The binder covers a short helical stretch of its target, along with the loops beside it, a surface that mixes hydrophobic side chains with arginines and aspartates. The target is a DUF2635 domain-containing protein from Burkholderiales, possibly just one domain of it, and the binder is an antibody Fv. All structures and outcomes here come from computation, not from laboratory measurement.

Target: MKIKPAPGLKVRDPVTKQFIGDEHEADERDLYWHCRLRDGDVVPADSQEEPVDPVTSRNSGAKA

Starting design: VH: QVQLVQSGPEVKKPGASVKVSCKASGYTFTSGFISWVRQAPGQGLEWLGWIDPSNGETNYAQKFQGRVTMTTDTSTSTASMELRSLRSDDTAVYYCARMDHGSARGEGEDNKFGLDPWGQGTLVTVSS VL: DIQMTQSPVSLSASVGDRVTITCRASQSIYKHLNWYQQKPGRAPKLLIYYASNLQTGGPSRFSGRGSETEFSLTISSLQPEDFATYYCQQNYDILSTFGQGTKLEIK

Structure prediction before any mutation:
């Protein structure tokens, strides 16, 4: 599956230790990335950008 | 303290169903998954599946697909596992356990997917 | 499914010995490997997570190592209370699996 950080967030790949881009390929069976989708830290790469909600943006993912 | 308290022992006949419940306390119930694991007498641990209480998503081990149903009730912080069409080799202690889903924030914690804590276990005996 | 194979199946050792238990995955699981200790008649207890992190409250004589497909659990100086069965578990995959267990007996 292709994923990207939620708007306004930077997210690291725990394997490479690098920030992911807007077309990051993740295995659909990968539990780590499944949980990042569950928590709203990442979204599907083809999702449309939603209006930024400071609460939603603040509650998602690691920030640099 | 985080606790998982399971329902009492069950004795069933082959072909019946059993439902084991698991009541959680001491944490936000929807913040982690509930995994179910069984252990037949003298045997190792066998993973059955997990449920996400926040949205009801389930993932079952292939061996149990079609025979197991996991549910949650967020108003009572209770997870349940139902196993249908019981056979004698389903005799086991059934455990629920909380699965931390990690975090994109914080050191070490961002990769924690351990089962902690475990319930006390529920003996299910299937015999004629 | 990802197969987890533990070695040895059982082990006898003396108090004070250094013991090592291994766990092999059928494919890379990076570091998504946990270790559990189970004493007779009790639920398993999380001991090590993410290959090498000791769970809070765990004795410092326990350590975990490894990545990809090969992992080990080491007890630096075996104590009488370490009599138990030890299980590895991968949780890289959404569908988790356990190793078959290693029974540790104290002489």
């Amino acid at each position: 599956m292709k994923i990207k950080p939620a708007p306004g967030l930077k997210v690291r790949d725990p394997v490479t230790k690098q920030f992911i881009g807007d077309e990051h390929e993740a295995d659909e069976r990968d539990l780590y990335w499944h949980c990042r989708l569950r928590d709203g830290d990442v979204v599907p790469a083809d999702s449309q950008e939603e209006p930024v909600d400071p609460v939603t943006s603040r509650n998602s993912g690691a920030k640099a | 303290q985080v606790q998982l308290v399971q329902s009492g022992p069950e004795v069933k006949k082959p072909g019946a169903s059993v439902k084991v419940s698991c009541k959680a306390s001491g944490y936000t119930f929807t913040s982690g998954f509930i995994s179910w694991v069984r252990q037949a007498p003298g045997q190792g641990l066998e993973w059955l599946g997990w449920i996400d209480p926040s949205n009801g998503e389930t993932n079952y081990a292939q061996k149990f697909q079609g025979r197991v149903t996991m549910t949650t009730d967020t108003s009572t912080s209770t997870a349940s596992m139902e196993l249908r069409s019981l056979r004698s080799d389903d005799t086991a202690v059934y455990y629920c356990a909380r699965m931390d889903h990690g975090s994109a924030r914080g050191e070490g914690e961002d990769n924690k997917f351990g089962l902690d804590p475990w319930g006390q276990g529920t003996l299910v005996t299937v015999s004629s | 499914d990802i197969q987890m194979t533990q070695s040895p199946v059982s082990l006898s050792a003396s108090v004070g010995d250094r013991v090592t238990i291994t766990c092999r995955a059928s494919q890379s699981i990076y570091k998504h490997l946990n270790w559990y200790q189970q004493k007779p008649g009790r639920a398993p207890k999380l001991l090590i997570y993410y290959a090498s992190n000791l769970q809070t409250g765990g004795p410092s004589r326990f350590s975990g190592r490894g990545s990809e497909t090969e992992f080990s659990l080491t007890i630096s100086s075996l104590q009488p209370e370490d009599f138990a069965t030890y299980y590895c578990q991968q949780n890289y995959d959404i569908l988790s699996t356990f190793g078959q267990g290693t029974k540790l007996e104290i002489k």

Heavy-chain residues carry the prefix H:, light-chain residues L:, and target residues none. Numbering is sequential along each chain. Each step alters the running best and is compared with it.

What do H:T30G in CDR-H1 and H:S103T in CDR-H3 do together?

Result: Predicted affinity is essentially unchanged, and the starting design stays. H:T30 hydrogen-bonds to R38 through its backbone, which glycine can do too. H:S103 only grazes Y32 and R36, and threonine still grazes R36, so little is at stake.

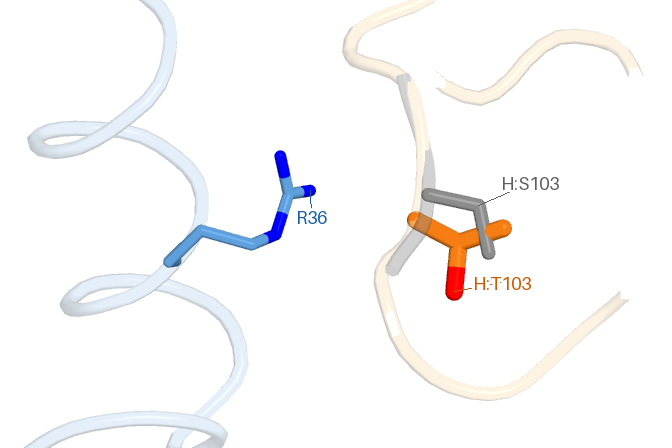
H:S103T near R36, with the old side chain in gray, the new one in orange and the target in blue. The close-ups each come from a single predicted structure, whose polar contacts are dashed; the text goes by what most predictions agree on, which may be fewer bonds.

How does H:F113K in CDR-H3 fare?

Result: It is predicted to weaken binding greatly and is dropped. The phenylalanine packs against L31, Y32 and C35 on the helix, while the lysine variant cannot be placed reliably. A flexible, charged side chain is probably a poor match for this hydrophobic patch.

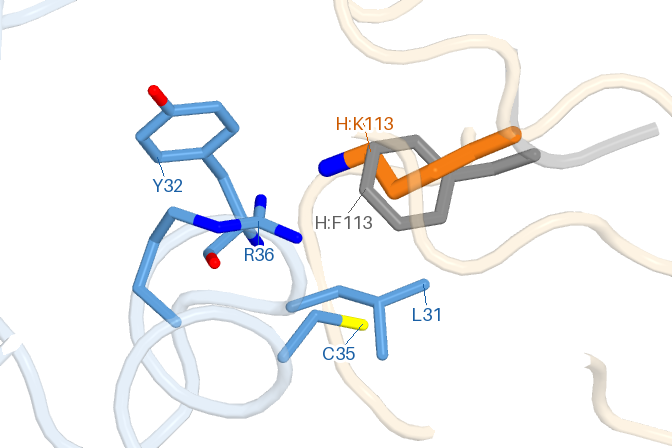
H:F113K with L31, Y32, C35 and R36.

What about H:S54D in CDR-H2 with L:I94M in CDR-L3?

Result: The pair ranks worse and is discarded. H:S54 only brushes R38, whereas L:I94 shares a backbone hydrogen bond with R29 and rests against R29, L31 and H34. Methionine might fit there less snugly than branched isoleucine, but the new pose is uncertain and either substitution could be responsible.

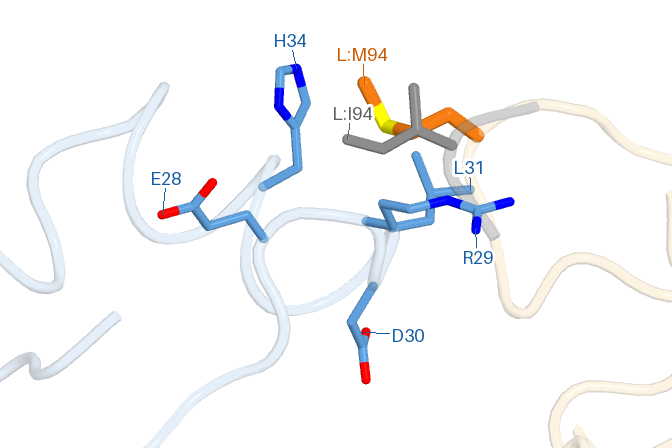
L:I94M with R29, L31 and H34.

Suppose CDR-L3 receives L:N91S and L:D93S?

Result: Predicted affinity is lower, so the running best stands. L:N91 lies against L31, and L:D93 forms a salt bridge with R29. Serine is smaller than either and uncharged, although without a dependable pose the cause is unresolved.

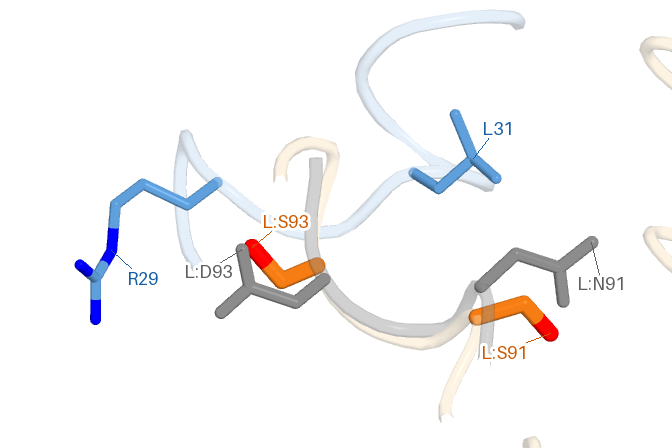
L:D93S and L:N91S with R29 and L31.

How about H:D52N in CDR-H2 together with L:Y30L in CDR-L1?

Result: This is expected to hurt badly and is set aside. H:D52 makes a salt bridge with R38, and L:Y30 leans on V15. Asparagine keeps the aspartate's shape without its charge, a plausible cause, but no clear pose emerges and the leucine may contribute.

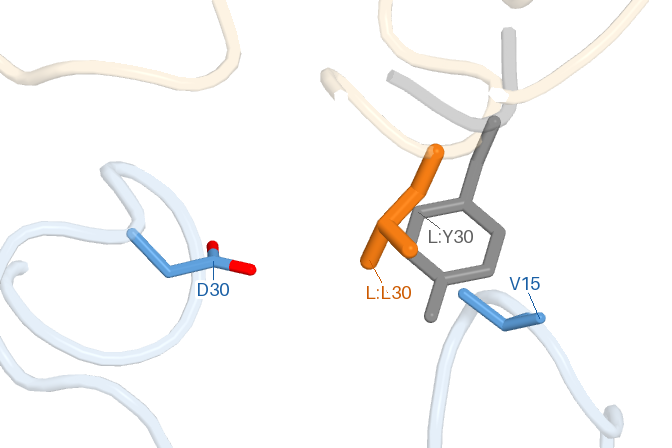
L:Y30L with V15 and D30.

What follows from H:F33V in CDR-H1?

Result: The variant ranks far worse and is not kept. H:F33 packs against C35 and R38. Valine is hydrophobic too, so the missing size or flat aromatic face probably matters, though the variant's own contacts are uncertain.

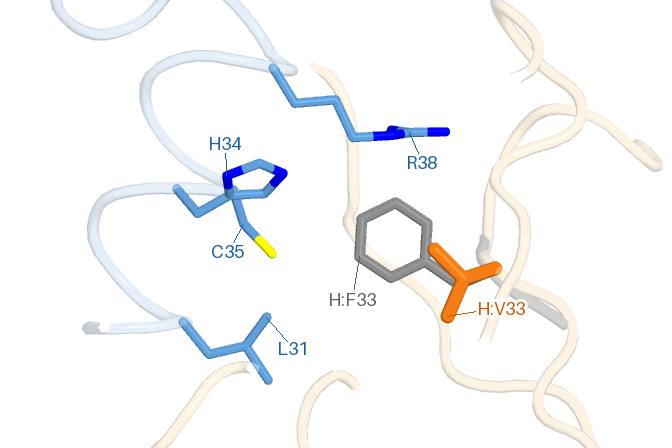
H:F33V, laid onto the earlier design's pose, with L31, H34, C35 and R38.

What happens with H:G106S in CDR-H3 and L:N91S?

Result: The pair is predicted to strengthen binding and becomes the running best. Position H:106 has no lasting target contact before or after, and L:S91 merely grazes L31 where asparagine packed against it. These contacts do not explain the gain, and neither substitution can be credited alone.

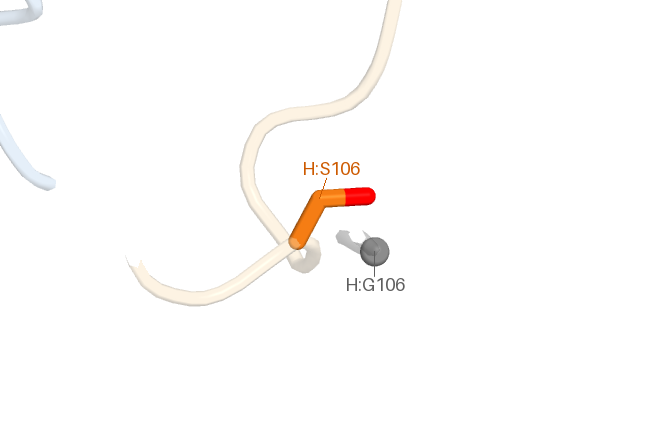
H:G106S, with no target residue close enough to draw.

On this background, what does L:D93S do by itself?

Result: Predicted affinity is much lower, and aspartate stays. The salt bridge to R29 disappears, leaving serine just brushing R29 and L31. L:L95 also loses R29, and L:Y92 loses a hydrogen bond to D27, while H:E107 gains contact with R12. In this design, the aspartate seems to steady neighbouring CDR-L3 contacts.

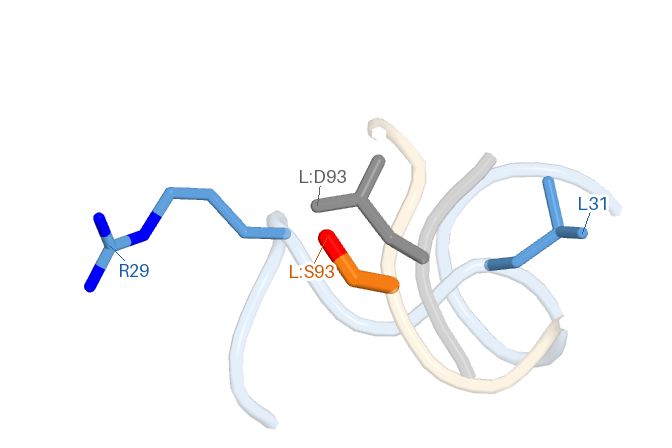
L:D93S with R29 and L31.

Where do H:T28L in CDR-H1 and H:F113Y lead?

Result: They are expected to reduce affinity and are left behind. Position H:28 stays clear of the target. Tyrosine at H:113 keeps L31 and Y32 and hydrogen-bonds to R36, but gives up C35, and H:T30 loses its bond to R38. As with lysine, added polarity may suit this patch poorly, although H:T28L could play a part.

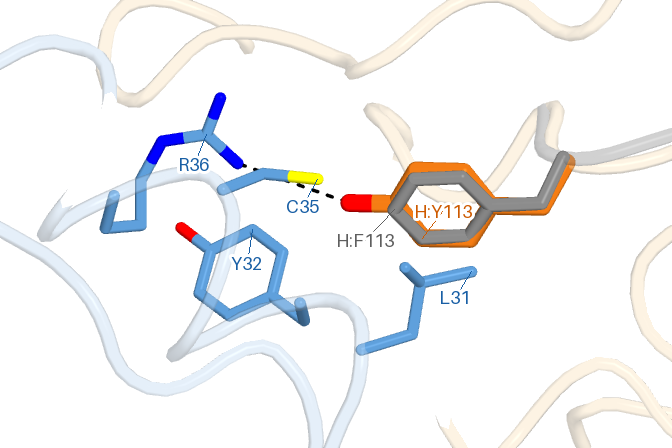
H:F113Y with L31, Y32, C35 and R36.

What comes of L:Y30S with L:Y92K in CDR-L3?

Result: The design ranks about the same, so the running best is unchanged. Serine barely reaches V15. At L:92, lysine trades tyrosine's hydrogen bond to D27 and packing on D30 for a salt bridge with D30, keeping the backbone bond to L31. The gain and losses may cancel.

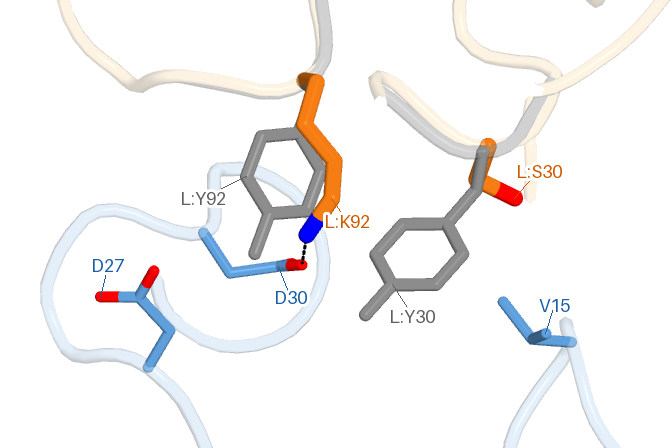
L:Y92K and L:Y30S with V15, D27 and D30.

How do H:G102Q in CDR-H3 and L:H32F in CDR-L1 compare?

Result: They are expected to enhance affinity, and both are carried forward. Glutamine gives up glycine's backbone bond to R36 and only skims R36, R38 and D39. Phenylalanine packs against P14 and Y32, where histidine had no stable contact. The pose shifts: H:R105 reaches D39 and D41, H:A104 leaves D41, and L:Y92 leaves D27 and D30. The new aromatic packing is a plausible benefit, but the two substitutions are not separated.

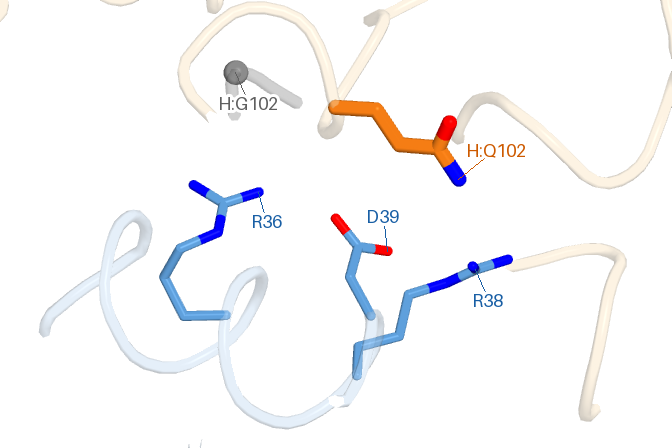
H:G102Q with R36, R38 and D39.

What is the effect of L:D93E?

Result: It is predicted to weaken binding and is not adopted. Glutamate keeps the charge yet loses the R29 salt bridge, only grazing R29, D30 and L31. L:L95 loses R29, and L:K31 comes near the like-charged K17, though L:Y92 regains D30. Side-chain length apparently matters as well as charge.

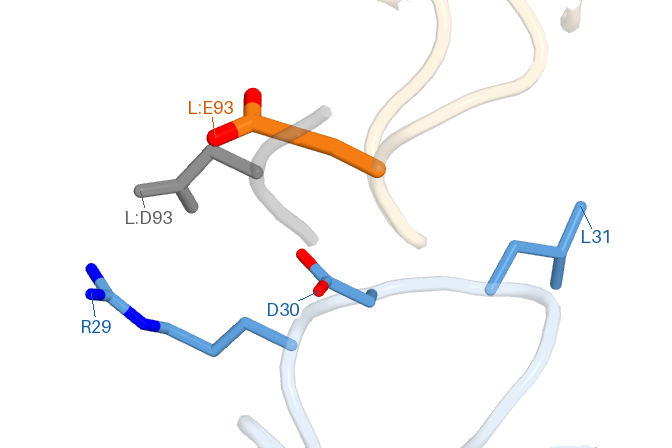
L:D93E with R29, D30 and L31.

What if H:M99T in CDR-H3 joins L:Y50L in CDR-L2?

Result: The combination ranks worse and is dropped. Methionine's packing on L31 and tyrosine's light touch on P14 both vanish. In the shifted pose, H:W50 leaves H34 and H:R105 leaves D39, while H:S103 bonds to D41 and L:Y92 meets D30. Threonine may be too short for L31, though the blame could be shared.

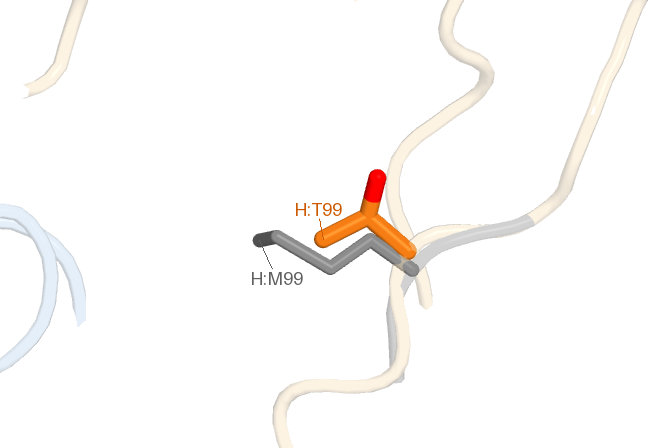
H:M99T, with the old binder laid onto the new pose and no target residue close enough to draw.

What does L:D93S do in the current running best?

Result: Predicted affinity hardly moves, and aspartate is retained. The salt bridge and the L:L95 contact with R29 go as before, but L:Y92 now gains packing on D30 and has no D27 bond to lose. The same substitution was very costly before H:G102Q and L:H32F, so the salt bridge's worth evidently depends on the surrounding interface.

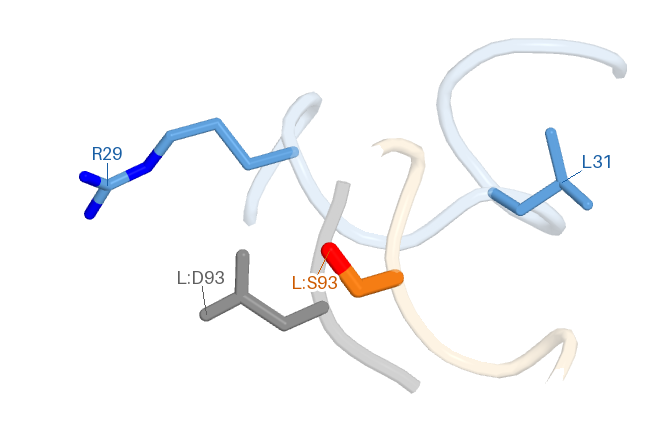
L:D93S with R29 and L31.

How does the design respond to L:Y50G and L:Y92D?

Result: These are expected to hurt, and neither is kept. Glycine loses the slight P14 contact. Aspartate preserves the backbone bond to L31 but sits close to D30, probably repelling it, where lysine earlier formed a salt bridge. The pose moves, costing the packing of H:F33 on R38, H:R105 on D39 and L:D93 on R29. Either substitution may contribute.

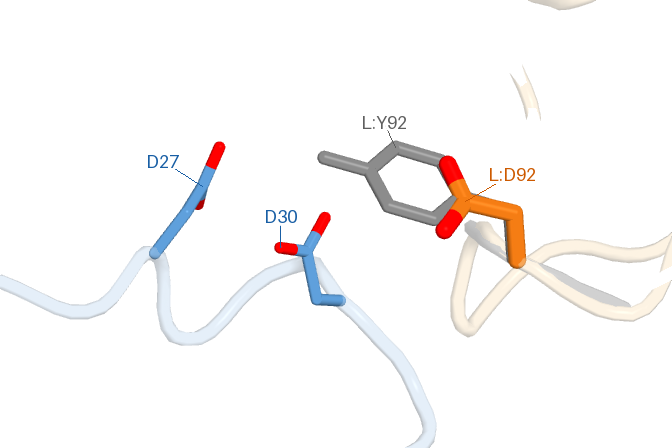
L:Y92D with D27 and D30.

What about H:S54G alone?

Result: Predicted affinity is higher, making this the running best. Serine has by now acquired a hydrogen bond to R38, which glycine gives up, and H:F33 loses R38 too. Meanwhile H:E107 gains R12 and L:Y92 regains D30. The local contacts do not explain the improvement; glycine's backbone freedom may let CDR-H2 settle more comfortably.

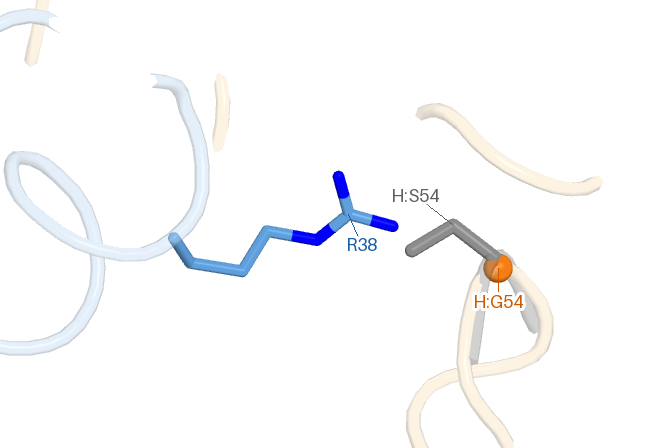
H:S54G with R38.

What do L:Y30E and L:D93Y bring?

Result: They are predicted to weaken binding, so the running best holds. Glutamate keeps tyrosine's packing on P14 and V15 but swaps a hydrogen bond to the P14 backbone for a salt bridge with K17, which L:Y50 also now bonds to. Tyrosine at L:93 forfeits the R29 salt bridge, and L:L95 loses R29. The gains at K17 apparently fail to cover these losses.

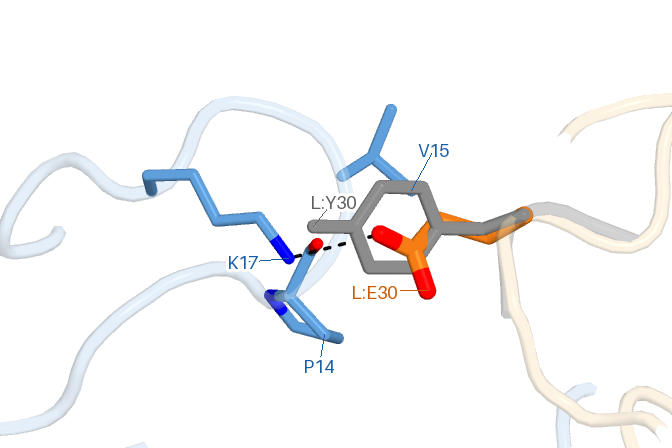
L:Y30E with P14, V15 and K17, the old binder laid onto the new pose.

The overall best carries H:S54G, H:G102Q, H:G106S, L:H32F and L:N91S. It ranks far better than the start, and its interface is modelled with confidence.

Final design: VH: QVQLVQSGPEVKKPGASVKVSCKASGYTFTSGFISWVRQAPGQGLEWLGWIDPGNGETNYAQKFQGRVTMTTDTSTSTASMELRSLRSDDTAVYYCARMDHQSARSEGEDNKFGLDPWGQGTLVTVSS VL: DIQMTQSPVSLSASVGDRVTITCRASQSIYKFLNWYQQKPGRAPKLLIYYASNLQTGGPSRFSGRGSETEFSLTISSLQPEDFATYYCQQSYDILSTFGQGTKLEIK

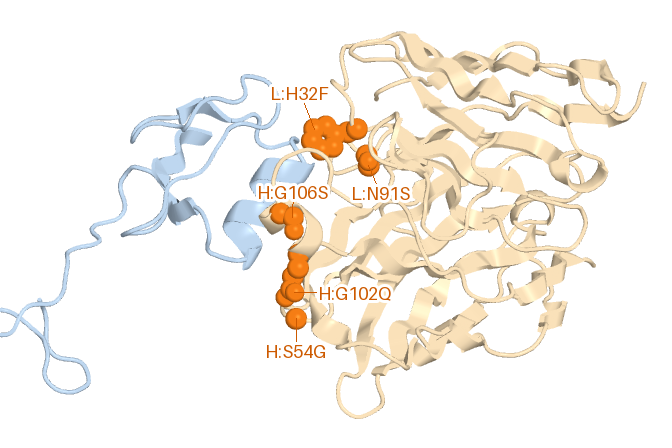
The final complex, with the target in pale blue, the binder in pale orange and side chains that differ from the start as orange spheres.

What does this target want? The predictions favor large hydrophobic side chains against the helix at L31, Y32, H34 and C35. The clearest cases are the phenylalanines H:F113 and H:F33, supported by H:M99, H:W50, L:I94 and L:F32.

Around that core, they favor complementary charges: H:D52 at R38, H:R105 at D41, and L:D93 at R29, where aspartate beats glutamate but its advantage over serine depends on context. Backbone hydrogen bonds from L:Y92 and L:I94 hold CDR-L3 against L31 and R29, and glycine is preferred at H:54.

They disfavor lysine at H:113 and a small residue at H:33. With less certainty, since these came in pairs, they also disfavor tyrosine at H:113, removing the charge at H:52, shortening H:99 and placing an acid at L:92 beside D30.